Minibinder design against a bacterial DUF559 domain-containing protein

The target sequence is: MIKIYNSKEEKNKRKNLRNNATPQEVILWSRLRRNGLGYKFRRQESIGKYIVDFYCPEKKLIVEIDGWRHKENETYDNDRTTYLESLGLKILRFWNNEVNDNLEGVILRIEEHLE

The starting design, a 65-residue minibinder, is: QQQQKDEERKEIEMQLRYLEYFLKKEEKYAKSHHGDYDDDDEEDDEELMKIIKKMIKMLKKILQQ

Predicted starting complex, target first:
Amino acid sequence: MIKIYNSKEEKNKRKNLRNNATPQEVILWSRLRRNGLGYKFRRQESIGKYIVDFYCPEKKLIVEIDGWRHKENETYDNDRTTYLESLGLKILRFWNNEVNDNLEGVILRIEEHLE
Amino acid sequence: QQQQKDEERKEIEMQLRYLEYFLKKEEKYAKSHHGDYDDDDEEDDEELMKIIKKMIKMLKKILQQ
């Protein structure tokens, strides 16, 4: 089991992220919540010093929706990916437009990693 | 450019349809399945519905600009 750090400061940070969710995050969560794909997902979960969009502990699968902001944060994203993968976690990333335009394809790709 | 703005408006309208449909389904589910599956999920559901309502309001304001 991945140890999740949950200090008061991180709890406030997660609450702020949940309150500022994008439509794509909400739309995807509507399909993942309540074991919608057969496994439990958590939203805006803390793993180490990083917060991830969606996380399935049983399958060690992170699912994230990426926007245009990655140009400015390439080094941070590489360090984050390296850290999360070092814990044995797999990361699936989708663009906002993939969720908007091809939600069923996004779901199929997620399901492939849950099997 | 005006073409890009038109595409962004169409995207927002599709998002609104998704969110409004999802909100209606969740309100119906909450009435018929009150507290029947998972207490932790119930608390998250209430917060999610608040977020969805705020998001719908925000997106509608954007469309009126």
């Amino acid at each position: 089991m991945i140890k999740i750090y949950n200090s008061k400061e991180e709890k406030n940070k997660r609450k702020n992220l949940r309150n500022n969710a994008t439509p794509q995050e909400v739309i995807l969560w509507s399909r993942l919540r309540r074991n919608g794909l057969g496994y439990k997902f958590r939203r805006q979960e803390s793993i180490g010093k990083y917060i991830v969009d969606f996380y399935c502990p049983e399958k060690k699968l992170i699912v994230e929706i990426d926007g245009w902001r990655h140009k400015e944060n390439e080094t941070y994203d590489n360090d984050r990916t390296t850290y999360l993968e070092s814990l044995g976690l797999k990361i699936l990333r989708f663009w906002n437009n993939e969720v908007n335009d091809n939600l069923e394809g996004v779901i199929l790709r997620i399901e492939e990693h849950l099997e | 450019q005006q073409q890009q703005k038109d595409e962004e408006r169409k995207e927002i309208e599709m998002q609104l349809r998704y969110l409004e449909y999802f909100l209606k389904k969740e309100e119906k589910y909450a009435k018929s399945h009150h507290g029947d599956y998972d207490d932790d999920d119930e608390e998250d559901d209430e917060e999610l519905m608040k977020i969805i309502k705020k998001m719908i309001k925000m997106l509608k304001k954007i469309l009126q600009q």

The site centers on a target helix bearing Pro23, Val26, Ile27, Trp29, Ser30 and Arg31. A loop with Arg33 and Arg34 follows it, and another helical stretch supplies Asn100, Asp101 and Leu103, so a largely nonpolar surface has both charged and polar borders. The binder approaches with two helices joined by an acidic loop. All structures here are computed, and every effect is a model's estimate of interface quality that no experiment has checked.

Round 1 mutates the binder's Gln15 to Trp, Asp45 to Tyr and Ile51 to Phe, and the set is predicted to be tolerated, with no gain. Trp15, on the first helix, keeps the contact with target Pro23 and the hydrogen bond to target Asn100, and also reaches Gln24. On the second helix, Tyr45 gives up the salt bridges to target Arg33 and Arg34, while Phe51 moves from target Arg18 to Asn20. The pose shifts, and gains may be offsetting losses. The starting design stays.

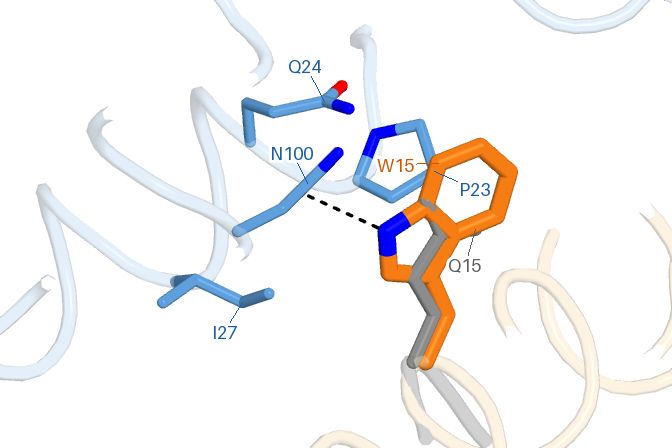
Gln15 to Trp near target Pro23, Gln24, Ile27 and Asn100, with the old binder laid onto the new pose, the old side chain gray, the new one orange and target residues blue. In every panel, a dashed line is a polar contact in that particular model; a bond that most other predictions lack is treated as absent in the text.

Round 2 changes Tyr37 to Phe, which makes no real difference by the score. Neither ring holds a steady contact with the target from this position in the binder's loop, so the hydroxyl appears dispensable here. The mutation is not kept.

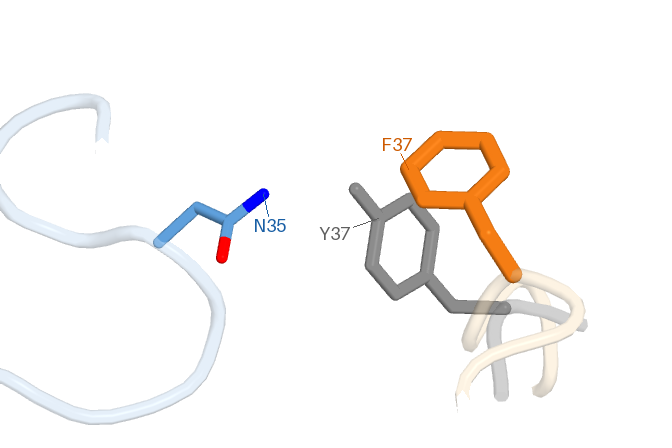
Tyr37 to Phe, shown with target Asn35.

In round 3, Glu47 to Ala and Met55 to Arg together come out behind in the prediction. Both lie on the second helix, where Glu47 only grazes target Asn19 but Met55 rests against target Ala21, Thr22, Pro23 and Val26. The mutant cannot be placed reliably, so its contacts are unknown. A charge on that mostly nonpolar patch is a plausible cause, though the two mutations are not separated.

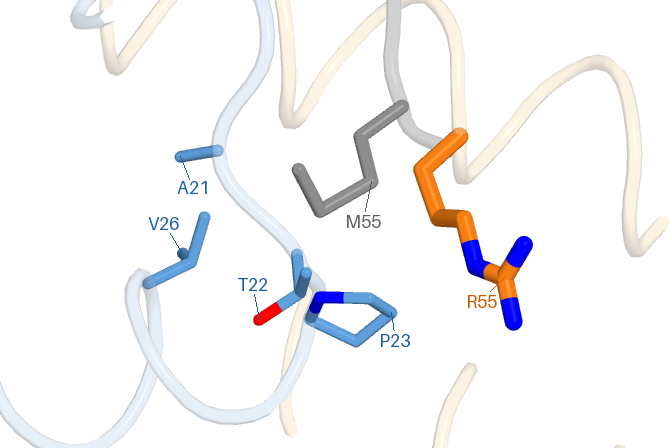
Met55 to Arg, with target Ala21, Thr22, Pro23 and Val26.

Round 4 tries Gln15 to Arg alone, and it is expected to hurt. Glutamine lies against target Pro23 and hydrogen bonds to Asn100, whereas arginine leaves the model unsure how the binder sits. Since bulky tryptophan was accommodated in round 1, the trouble is more likely charge than size.

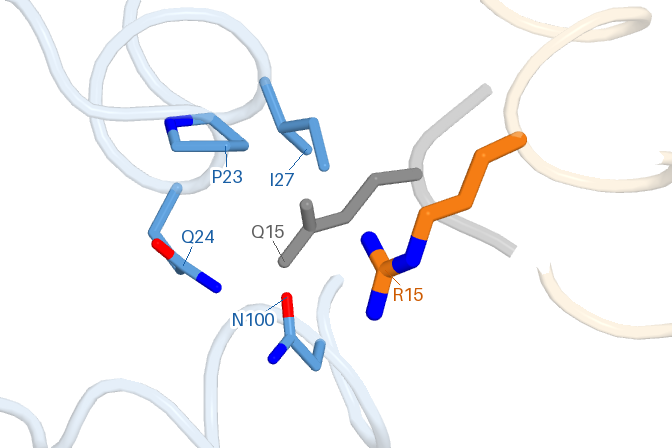
Gln15 to Arg, with target Pro23, Gln24, Ile27 and Asn100.

Round 5 pairs Gln15 to Lys with Asp45 to Glu and underperforms in silico. No dependable pose emerges to show what becomes of the Gln15 contacts or of the Asp45 salt bridges to target Arg33 and Arg34. Glutamate preserves the acid, while lysine repeats the positive charge of round 4, which makes position 15 the likelier culprit.

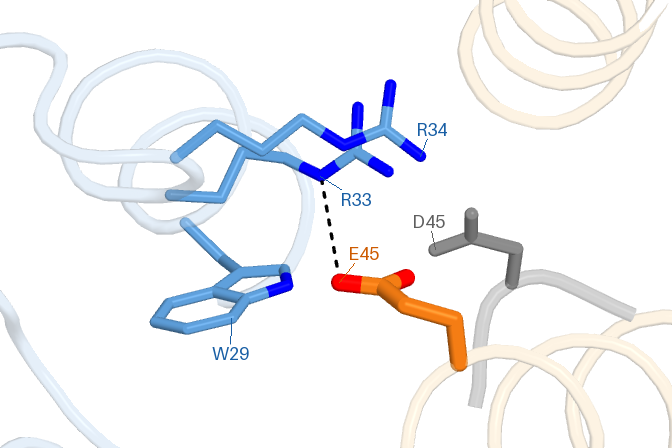
Asp45 to Glu, with target Trp29, Arg33 and Arg34.

Leu19 to Phe, in round 6, comes out level with the starting design. From the first helix, leucine touches target Val26, and the larger ring extends to Pro23 and Ile27 as well. The binder's Tyr18 also gains a hydrogen bond to target Ser30. The contacts do not explain why this brings no benefit, and Leu19 stays.

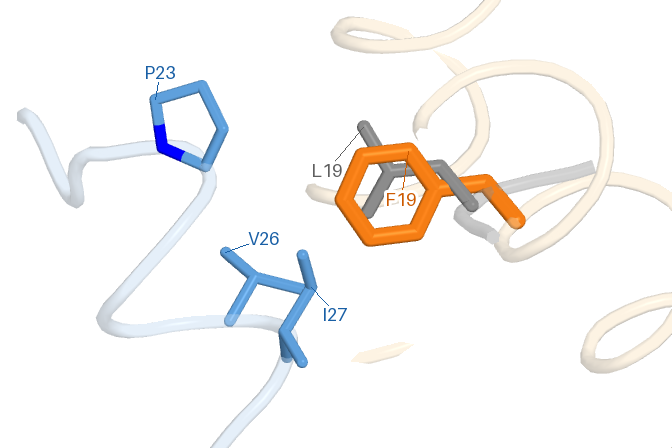
Leu19 to Phe, with target Pro23, Val26 and Ile27.

Round 7 changes Tyr29 to Met and is predicted to be neutral. The tyrosine, late in the first helix, leans on target Arg34, while methionine finds no lasting partner. The binder's Tyr37 picks up a hydrogen bond to that arginine, which may compensate. The mutation is dropped.

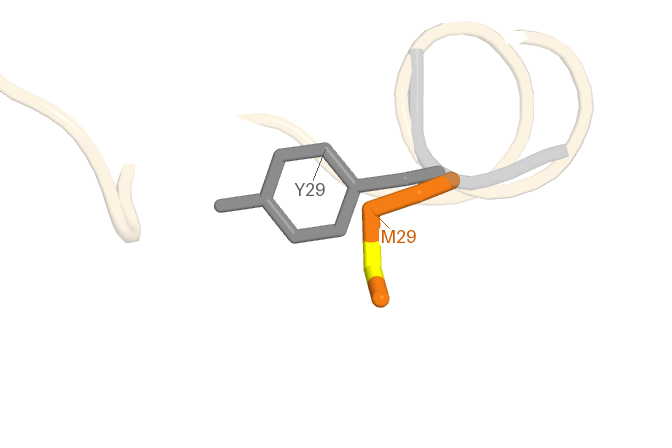
Tyr29 to Met, with the old binder laid onto the new pose and no target residue near enough to draw.

With Met14 to Leu in round 8, the score is about unchanged. This first-helix methionine only brushes target Asn100 and Asp101, and leucine makes no steady contact. The neighboring binder residue, Gln15, loses its hydrogen bond to Asn100 at no evident cost. The starting design is still the best design so far.

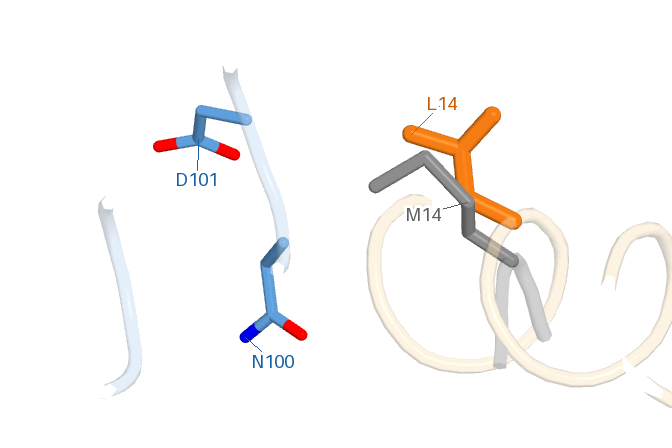
Met14 to Leu, with target Asn100 and Asp101.

Round 9 mutates Glu11 to Gln, which is expected to help. The glutamate, on the first helix, hydrogen bonds to target Asn100 but sits close to the like charge of target Asp101. Glutamine has nearly the same shape, carries no charge and can donate hydrogen bonds, and it bonds to both residues. Turning a repulsion into a hydrogen bond probably explains the gain, and the binder's Gln15 also adds a contact with target Ile27. Gln11 is carried forward.

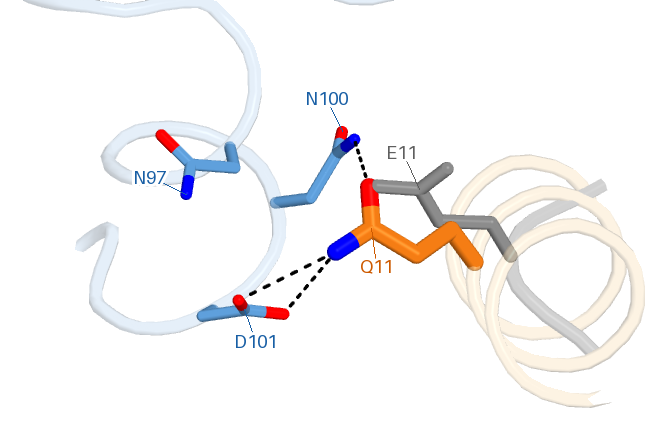
Glu11 to Gln, with target Asn97, Asn100 and Asp101.

Round 10 combines Leu19 to Phe, Glu43 to Pro and Asp45 to Asn, and the combination is predicted to be damaging. In the best design so far, Leu19 touches target Val26 and Ile27, Glu43 in the loop forms a salt bridge with target Arg43, and Asp45 pairs with target Arg33 and Arg34. The mutant's placement is uncertain. Phe19 was harmless alone, so suspicion falls on removing two acids from beside a basic surface, or on proline constraining the loop.

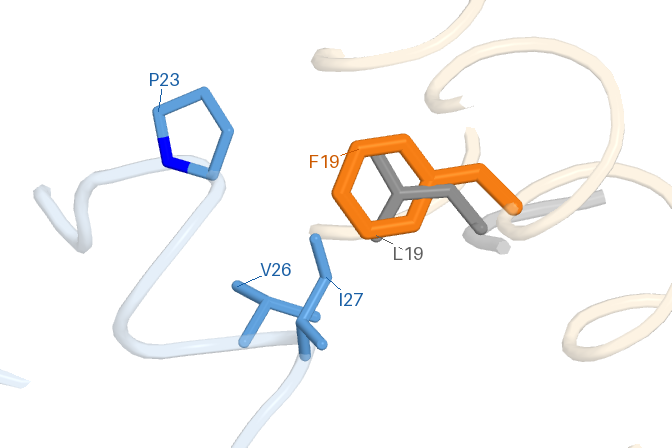
Leu19 to Phe, with target Pro23, Val26 and Ile27.

In round 11, Leu48 to Met is far superior by the score. Leucine on the second helix contacts target Trp29 and Arg33, and the longer, unbranched methionine keeps both and reaches Ser30. The binder's Phe22 trades target Val26 and Arg33 for Ile27 and Arg31, its Tyr18 gains a hydrogen bond to the backbone of target Leu103, and its Ile52 loosens from Val26. Methionine's flexibility may let both helices settle into a better fit. Met48 is kept.

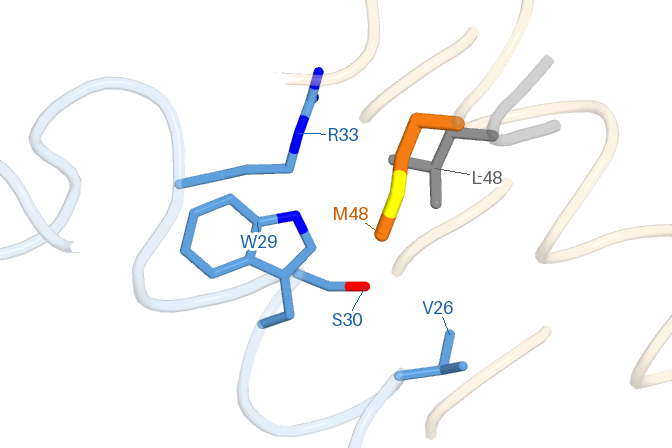
Leu48 to Met, with target Val26, Trp29, Ser30 and Arg33.

Round 12 changes Met55 to Phe and comes out behind in the prediction. Methionine at this stage touches only target Pro23, while the ring covers Ala21, Thr22, Pro23 and Val26, and the binder's Lys54 gains a hydrogen bond to the backbone of target Asn19. However, the binder's Leu19 leaves target Val26 and its Tyr37 leaves Arg34. The rigid ring may win its local contacts at the expense of the wider fit, and Met55 stays.

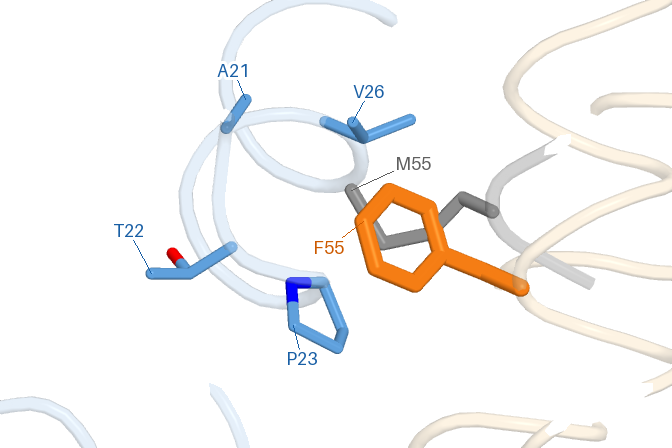
Met55 to Phe, with target Ala21, Thr22, Pro23 and Val26.

Phe22 to Leu, in round 13, is predicted to be severely damaging. From the middle of the first helix, the ring spans target Ile27, Ser30, Arg31 and Leu103, of which leucine retains only Ser30. Binder Met55 regains target Val26, but Gln11 loses its hydrogen bond to target Asp101 and its close fit against Asn100, and Gln15 loses Ile27. The ring seems to anchor the whole helix, and it is retained.

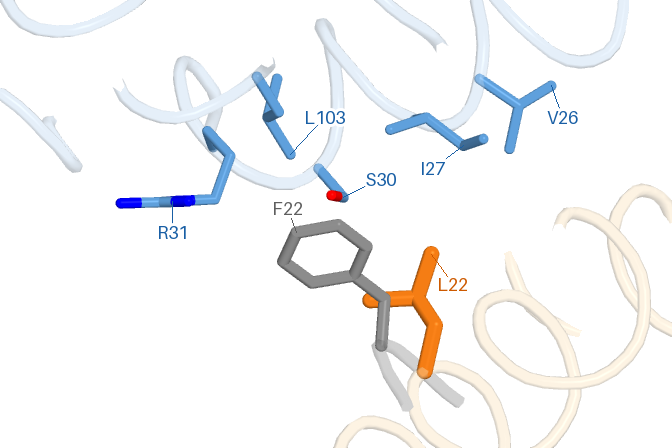
Phe22 to Leu, with target Val26, Ile27, Ser30, Arg31 and Leu103.

Round 14 makes Tyr29 to Phe and Asp45 to Glu, and the pair outperforms the best design so far in silico. Phe29 lies against target Arg34 as tyrosine did, and Glu45 keeps the salt bridge to Arg34 but not the one to Arg33. Elsewhere, binder Lys54 gains a hydrogen bond to target Asn19 and binder Glu43 loses a salt bridge with target Arg18. These contacts do not account for the gain, and neither mutation can be credited alone. Both are carried forward, and the acceptance of Glu45 further implicates Lys15 in round 5.

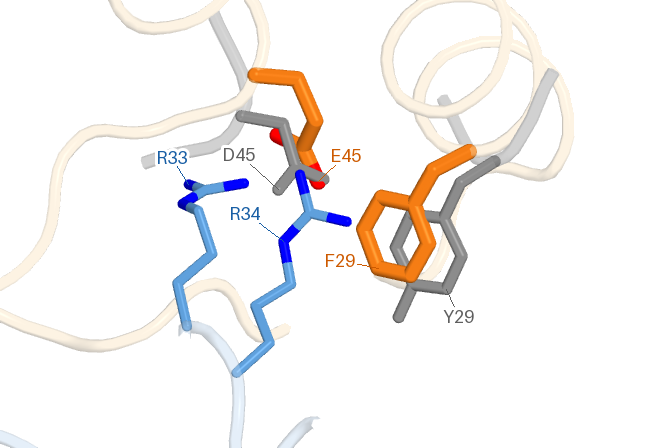
Asp45 to Glu and Tyr29 to Phe, with target Arg33 and Arg34.

Round 15 brings Phe29 to Gln, Glu47 to Asp and Ile51 to Leu, and the result is inferior by the score. Gln29 only skims target Arg33 and Arg34. The shorter Asp47 drops the salt bridge that Glu47 now makes with target Arg18, and Leu51 keeps Val26 but also lets go of Arg18. Binder Glu26, Met48 and Lys54 lose their links to target Arg34, Ser30 and Asn19, respectively. The cost may be spread over these losses, and none of the mutations is kept.

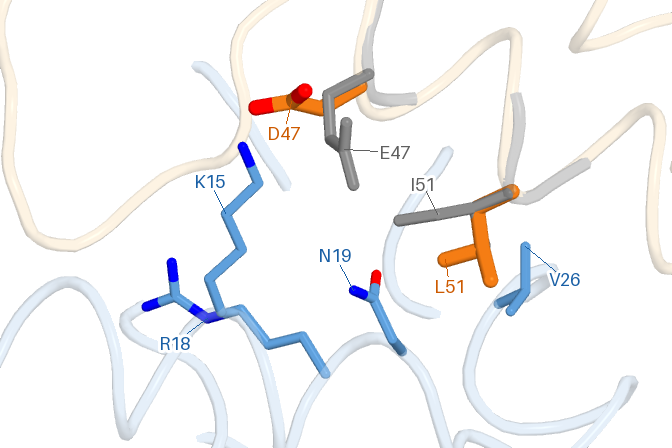
Ile51 to Leu and Glu47 to Asp, with target Lys15, Arg18, Asn19 and Val26.

In round 16, Met14 to Leu, Tyr18 to His and Ile52 to Tyr are together predicted to be advantageous. Leu14 now rests on target Asn100 and Asp101. His18 keeps the tyrosine's contacts with target Ile27, Asn100 and Leu103, but its hydrogen bond goes to the backbone of Asn100 instead of Leu103. Where Ile52 hardly reached target Val26 and Ser30, Tyr52 covers the valine and hydrogen bonds to the serine, suiting a spot that is part nonpolar and part polar. Binder Met55 gains Val26, although Gln11 and Gln15 loosen their hold on Asn100 and Glu47 parts from target Arg18. Leu14 alone was neutral in an earlier design, but the credit here cannot be divided, and all three are kept.

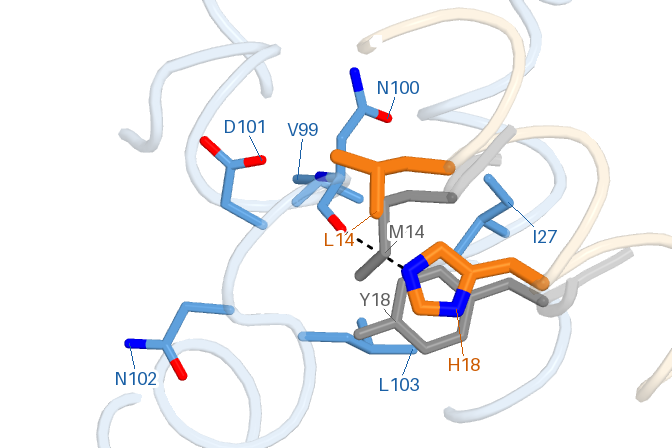
Tyr18 to His and Met14 to Leu, with target Ile27, Val99, Asn100, Asp101, Asn102 and Leu103.

Round 17 tries Phe22 to Leu in this new setting, and it is expected to hurt badly. Leucine holds target Ile27 and Ser30 but falls short of Arg31 and Leu103. Binder Leu14 comes away from target Asn100 and Asp101, and His18 loses its bond to the Asn100 backbone. As in round 13, shrinking this side chain appears to unseat the earlier part of the helix, so Phe22 stays.

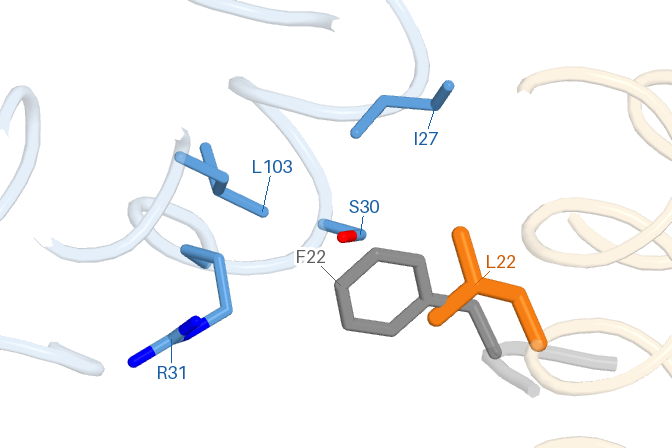
Phe22 to Leu, with target Ile27, Ser30, Arg31 and Leu103.

The best design overall comes from round 16 and carries Gln11, Leu14, His18, Phe29, Glu45, Met48 and Tyr52. It is far ahead of the start in the prediction, with a confidently modelled interface, and its sequence is: QQQQKDEERKQIELQLRHLEYFLKKEEKFAKSHHGDYDDDDEEDEEEMMKIYKKMIKMLKKILQQ

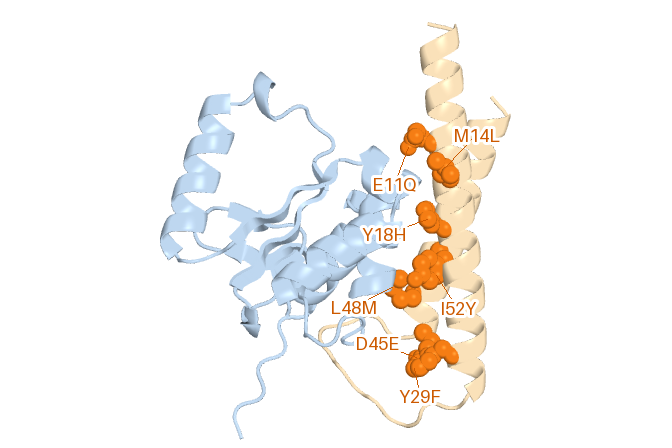
The final complex, with the target pale blue, the binder pale orange and the side chains that differ from the start as orange spheres.

For this target, the predictions favor a first helix anchored by the ring of Phe22 across target Ile27, Ser30, Arg31 and Leu103, and a second helix with flexible Met48 against target Trp29 and Arg33. Binder Leu19, Ile51, Tyr52 and Met55 cover the nonpolar surface around target Val26, with Tyr52 also bonding to Ser30. Near target Asn100 and Asp101, uncharged hydrogen-bonding side chains such as Gln11 and His18 are preferred, though His18, like Tyr52, was only tested in company. The basic border suits acids: binder Glu26 pairs with target Arg33 and Arg34, and loop residues Asp39, Asp41, Glu42 and Glu43 meet target Lys40, Arg42 and Arg43. The predictions argue against an acid at binder position 11, a positive charge at 15, leucine at 22, and phenylalanine or probably arginine at 55. A larger side chain that touches more of the target is not, for that reason alone, expected to bind better.